The target is an HTH marR-type domain-containing protein from Pseudomonadota: MLHAPTEQTEPNGELRDPLLLDNQLCYALYAAAHRMTKSYRPMLERMGLTYPQYLVLLVLWETDGVTVSEIGRRLRLDSGTLTPVLKRLETAGFVVRSRRRTDEREVEVSVTASGRALREEALAVRQSVMCQLHMTEPEIQAMRADLNALIENLSIVP

The starting design is a 71-residue minibinder: ATLEQVFYRAFFLANEADGNEDYERVRRLVFRFVSGDRSVYDEIMRRLYELEKDERFREDVRYLISLLESL

This is the structural model for those sequences.
Amino acid sequence: MLHAPTEQTEPNGELRDPLLLDNQLCYALYAAAHRMTKSYRPMLERMGLTYPQYLVLLVLWETDGVTVSEIGRRLRLDSGTLTPVLKRLETAGFVVRSRRRTDEREVEVSVTASGRALREEALAVRQSVMCQLHMTEPEIQAMRADLNALIENLSIVP
Amino acid sequence: ATLEQVFYRAFFLANEADGNEDYERVRRLVFRFVSGDRSVYDEIMRRLYELEKDERFREDVRYLISLLESL
Repeated sequence: MLHAPTEQTEPNGELRDPLLLDNQLCYALYAAAHRMTKSYRPMLERMGLTYPQYLVLLVLWETDGVTVSEIGRRLRLDSGTLTPVLKRLETAGFVVRSRRRTDEREVEVSVTASGRALREEALAVRQSVMCQLHMTEPEIQAMRADLNALIENLSIVP
Repeated sequence: ATLEQVFYRAFFLANEADGNEDYERVRRLVFRFVSGDRSVYDEIMRRLYELEKDERFREDVRYLISLLESL
């Protein structure tokens, strides 16, 4: 079946029908995020990781021995969401969690030797996914900047 | 709890379950719910109570239930 050209805009740039699914930014973002995580899945599975676990390790590979709340700040996730992910990473042998001597309310997370060893494989995963995008690094960084600005614009003051 | 918390919790749970269709279905229903379709709430809760039996993700599921109940 031939796909008809989209007639989403009038000649003056206004949307013909703003309620068409193809005009919905929220759905485009939802679908893109879902497709991106699926692109990572086969390679991460070979590493014994899920996508959320991969994100946690990215943070720890930058700065080891940080608190759960710091990981949450970096990933924009609450501790209730992070704690089960961290427990599974610990069970897999990639991180250890311990309470800090200076403040027992804070849980510190450090990478094990096995978790550190995964970093080289992760470089190959990132490179493979980036090749699939058919975008230059400046284009990727510009898109990241736009998405971060959107997040800031949509943040509702508590 | 906020709709954003619910959305992210369901999204990450489905990714932790790594393509499991039962968790993917909850993710899709939650997206409909946070997008305004409140009619799916009871179906989401019924499915989550069944998934609570899955020891692998019990803590994850319980947290999502608590977020939904506190909206």

The site on the target is mostly helical. It offers nonpolar surface at Y30, A33, P52, L77 and P84, polar groups at H34, T37, T50 and T81, and charges at R41, D78, K87 and R88. The binder meets it with helices 1, 2 and 4 and two loops. Every structure and outcome described here comes from computational prediction, with nothing measured. Each round mutates the reference, meaning the best binder so far, and is judged against it.

## Round 1: Position 27

What comes of changing R to D at position 27, in helix 2? The variant ranks higher and becomes the reference. Both side chains hydrogen bond to target Y30 and H34. Arginine's packing against H34 goes, while binder F11 gains contact with H34 and binder F31 with target C26. The shorter side chain may let these neighbors settle closer.

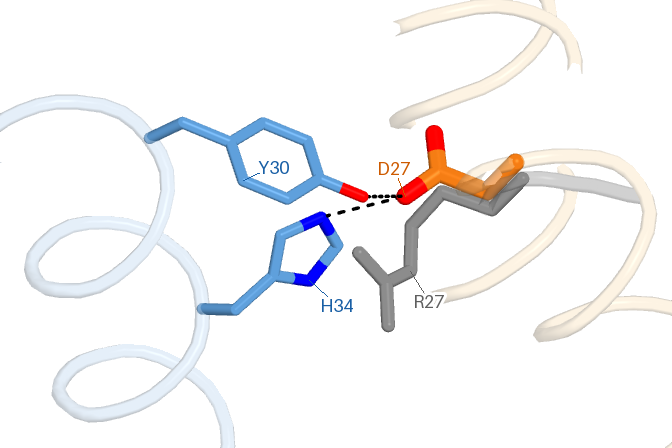
R to D at position 27, with the old side chain in gray, the new one in orange, and target Y30 and H34 in blue. Dashes in these pictures mark polar contacts in a single prediction; only those that persist from model to model count as bonds in the text.

## Round 2: Position 8

How does Y to N at position 8, in helix 1, fare? It is predicted to be advantageous and is carried forward. Either residue rests against target L77, and binder F12 picks up a contact with target T81 also seen in the starting design. These small differences do not clearly explain the gain.

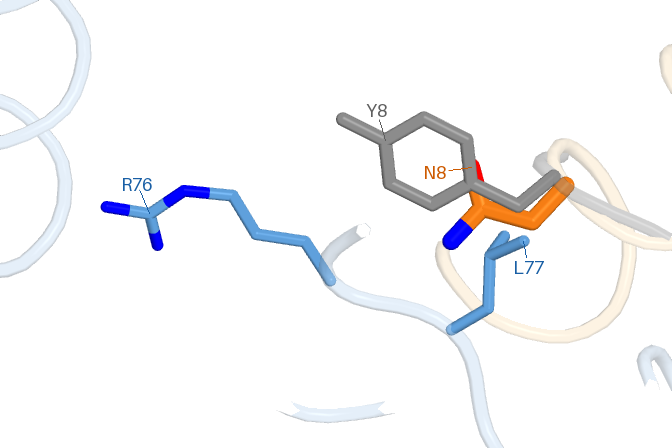
Y to N at position 8, beside target R76 and L77.

## Round 3: Positions 18 and 60

What if D to A at position 18 accompanies D to N at position 60? The pair underperforms badly in silico. In the binder's loop, position 18 loses its salt bridge to target R41. In helix 4, N60 still touches target P84 but lacks the charge to pair with R88. This round alone cannot say which loss matters.

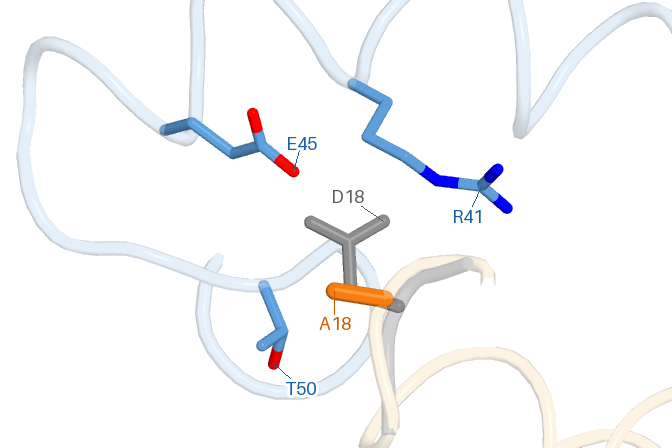
D to A at position 18, near target R41, E45 and T50.

## Round 4: Position 18

And D to A at position 18 by itself? It is predicted to be tolerated, and the reference stays. Alanine hardly reaches target R41, but it also removes a negative charge near target E45, which may offset the lost salt bridge. By inference, the previous drop owes most to position 60.

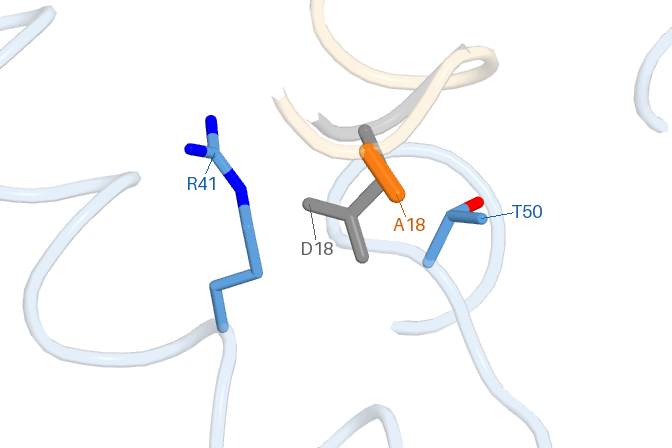
D to A at position 18, with target R41 and T50.

## Round 5: Positions 8 and 12

How does helix 1 take N to V at position 8 with F to K at position 12? The variant ranks far lower. It cannot be placed reliably on the target, so its contacts are unknown. Binder F12 normally nestles among target P52, L55, L77 and T81, and burying a charge there is plausibly costly, though neither mutation is tested alone.

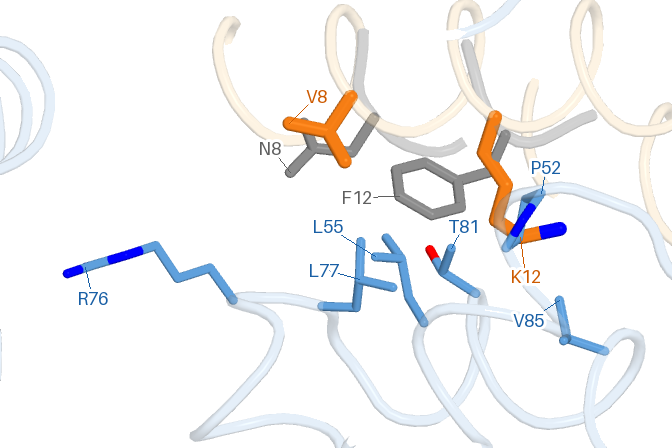
F to K at position 12 and N to V at position 8, among target P52, L55, L77 and T81.

## Round 6: Position 16

What does E to N at position 16, in helix 1, do? It is computed to be strongly unfavorable, and no dependable binding arrangement emerges. The glutamate hydrogen bonds to target T50, lies against V85 and forms a salt bridge with R88. Asparagine probably lacks the reach and charge to do the same.

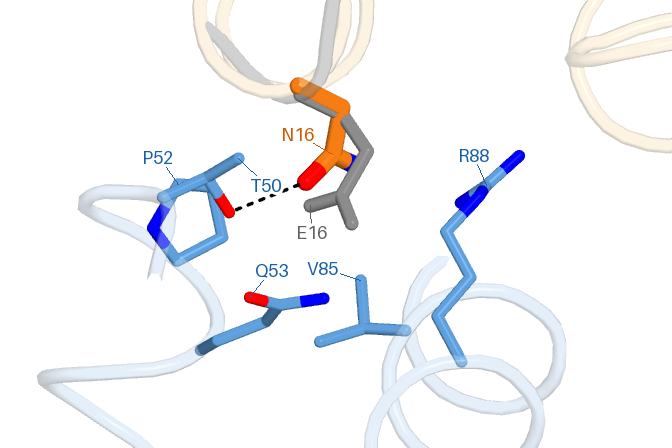
E to N at position 16, near target T50, V85 and R88.

## Round 7: A ring at position 18

Does D to Y at position 18 change anything? The variant ranks about level with the reference and is not kept. Tyrosine trades the salt bridge for packing against target R41, E45, T50 and Y51, plus a hydrogen bond to the Y51 backbone. Extra contacts need not make a better design.

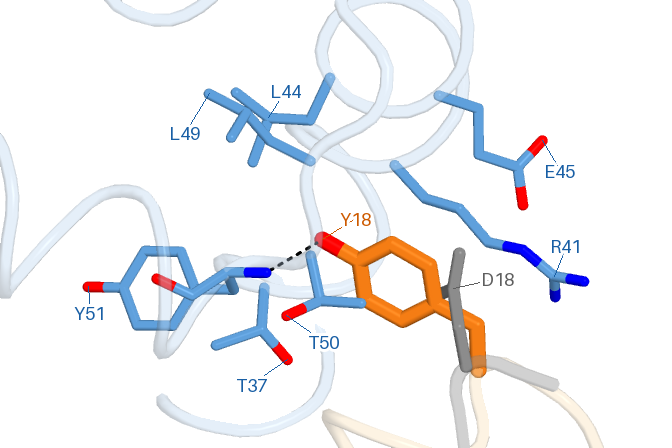
D to Y at position 18, among target R41, E45, T50 and Y51.

## Round 8: Position 63

What follows from Y to K at position 63, in helix 4? This is predicted to be very damaging. Tyrosine hydrogen bonds to target D78 and covers D78, G80 and T81, whereas lysine touches only G80. Binder R9 makes new contacts there, including a salt bridge to D78, but these apparently cannot replace the ring and its hydroxyl.

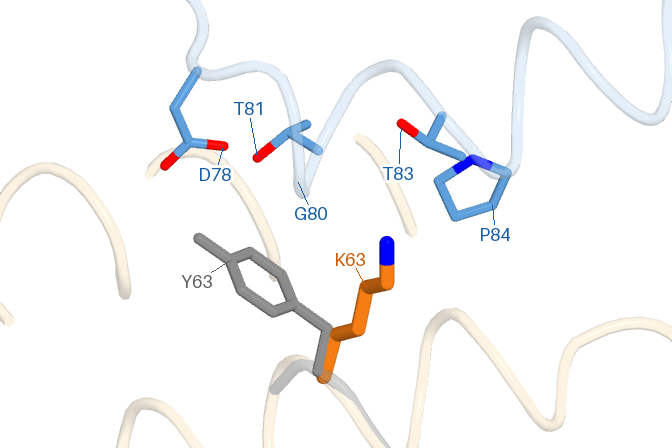
Y to K at position 63, beside target D78, G80 and T81.

## Round 9: Leucine at position 8

Where does N to L at position 8 land? It ranks about the same, leaving the reference in place. Leucine leans on target L77 just as asparagine does, so a greasier side chain seems to add little here.

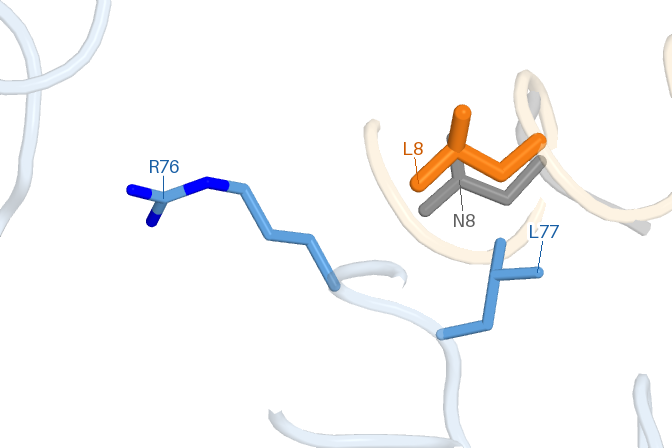
N to L at position 8, next to target R76 and L77.

## Round 10: Position 12

What about F to L at position 12? The mutation is computed to be neutral and is not adopted. Leucine keeps target P52 and L77 but loses L55 and T81, while binder R9 gains a hydrogen bond to the T81 backbone. This patch does not appear to require an aromatic ring.

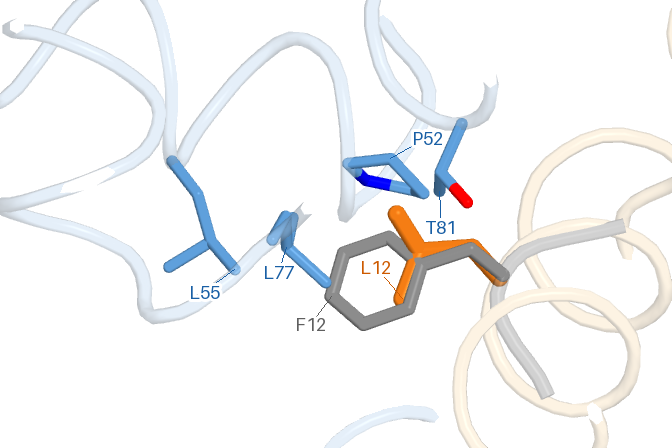
F to L at position 12, with target P52, L55, L77 and T81.

## Round 11: Position 7

Does F to Y at position 7, in helix 1, matter? It performs much like the reference in silico, so phenylalanine stays. The original ring sits against target Y30 and tyrosine only grazes it, suggesting some slack in this contact.

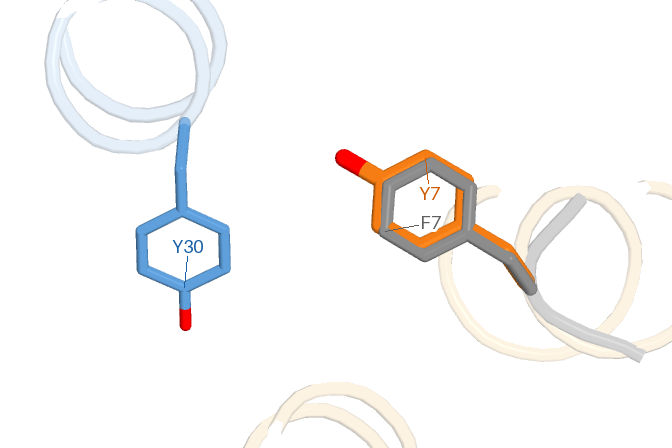
F to Y at position 7, beside target Y30.

## Round 12: Serine at position 16

How does E to S at position 16 compare? It ranks lower. Serine hydrogen bonds to target R88 but gives up the salt bridge and the contacts with T50 and V85. Binder R56 also loses its backbone hydrogen bond to R88. A small polar group seems only a partial substitute for glutamate.

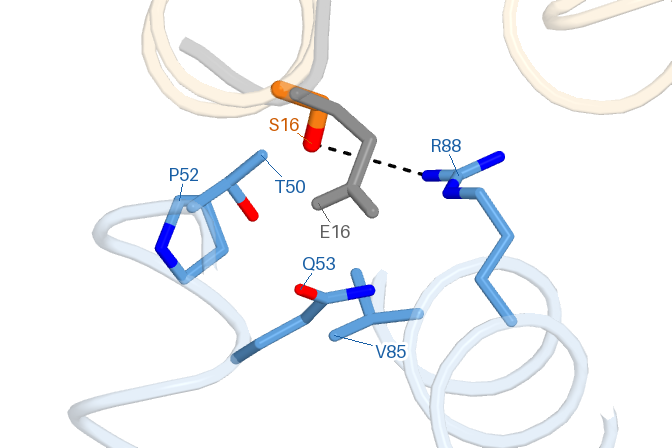
E to S at position 16, near target T50, V85 and R88.

## Round 13: Positions 12 and 18

What happens when F to M at position 12 joins D to A at position 18? The pair outperforms the reference in silico, and both mutations carry forward. Methionine contacts target P52, L77 and T81, though not L55, and alanine touches target R41 without a salt bridge. Since the alanine alone is neutral, flexible methionine is the likelier contributor, although the two may act together.

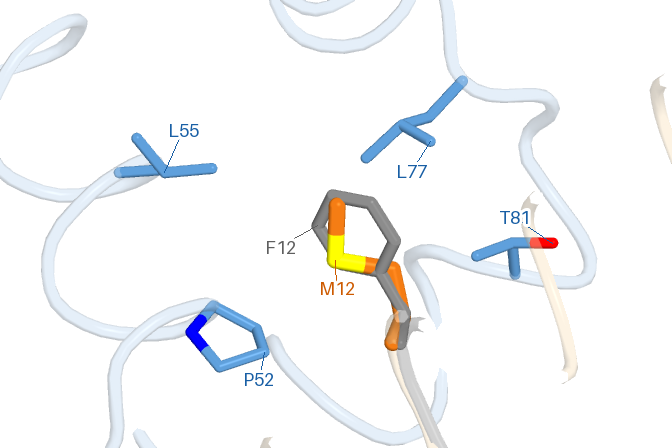
F to M at position 12, among target P52, L55, L77 and T81.

## Round 14: Positions 9 and 56

What is the effect of R to L at position 9 with R to T at position 56? Together they are computed to be favorable, giving a new reference. L9 in helix 1 retains the contact with target T81, and T56 in a loop retains the backbone hydrogen bond to target R88. Binder D27 loses its hydrogen bond to target Y30. Shedding positive charge near target K87 and R88 might help, but the contacts offer no clear explanation, and neither mutation can be credited alone.

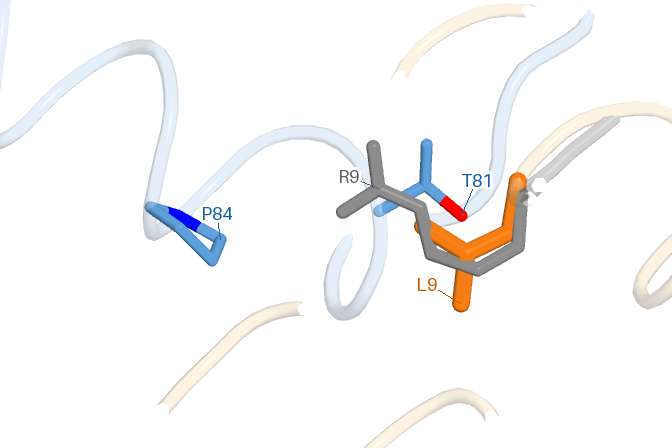
R to L at position 9, near target T81 and P84.

## Round 15: Positions 16 and 31

How do E to K at position 16 and F to S at position 31 fare together? They are predicted to be severely damaging, with no trustworthy placement of the binder. Lysine would face the like charge of target R88, and serine removes the helix 2 ring that covers target C26 and Y30. Either could contribute.

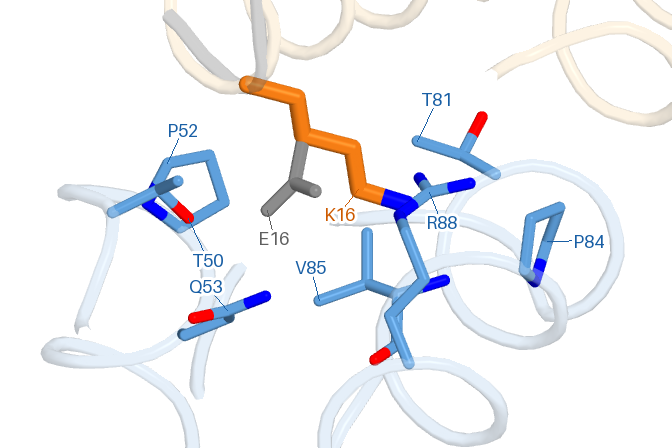
E to K at position 16, with the variant overlaid on the reference's pose near target T50, V85 and R88.

## Round 16: Position 57

What does F to Q at position 57, in a loop, bring? The variant ranks much lower. Phenylalanine lies against target R88, while glutamine finds no lasting partner. The binder shifts: its E16 loses contact with target P52 and V85, and its T56 loses the backbone bond to R88. The ring may brace this whole region.

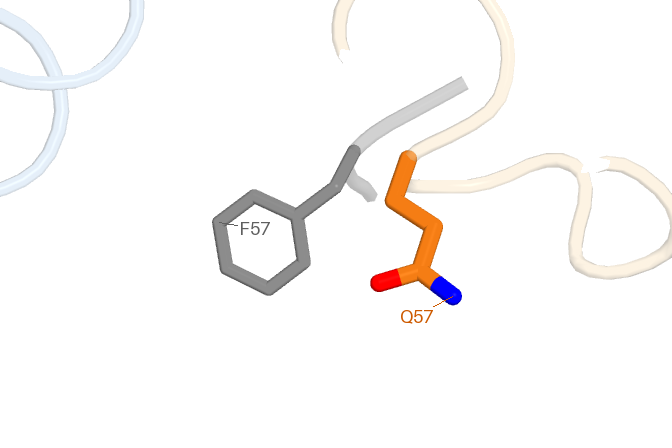
F to Q at position 57, with the old binder overlaid on the new pose and no target residue close enough to draw.

## What the target wants

The best design comes from round 14 and ranks far higher than the start, carrying N8, L9, M12, A18, D27 and T56: ATLEQVFNLAFMLANEAAGNEDYERVDRLVFRFVSGDRSVYDEIMRRLYELEKDETFREDVRYLISLLESL

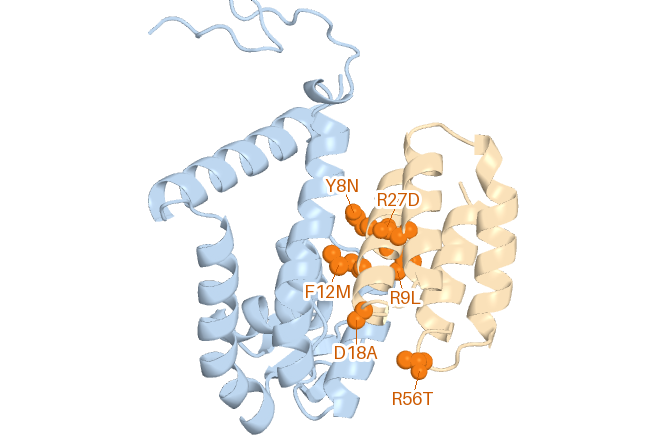
The final complex, with the target in pale blue, the binder in pale orange and side chains that differ from the start as orange spheres.

The predictions favor a binder that surrounds target R88 with a long acidic side chain at position 16, an aromatic ring at 57 and, by inference, another acid at 60. They also favor tyrosine at 63 against target D78, a nonpolar residue such as methionine at 12 against target P52 and L77, and aspartate over arginine at 27 beside target H34.

Elsewhere in the binder, asparagine or leucine suits position 8, and leucine at 9 with threonine at 56 is preferred to two arginines. Position 18 accepts varied side chains, and 7 takes either ring tried. The predictions argue against shortening and neutralizing E16 or replacing the rings at 57 and 63 with flexible polar side chains. Less certainly, because the evidence comes from paired mutations, they also discourage lysine at 12 or 16.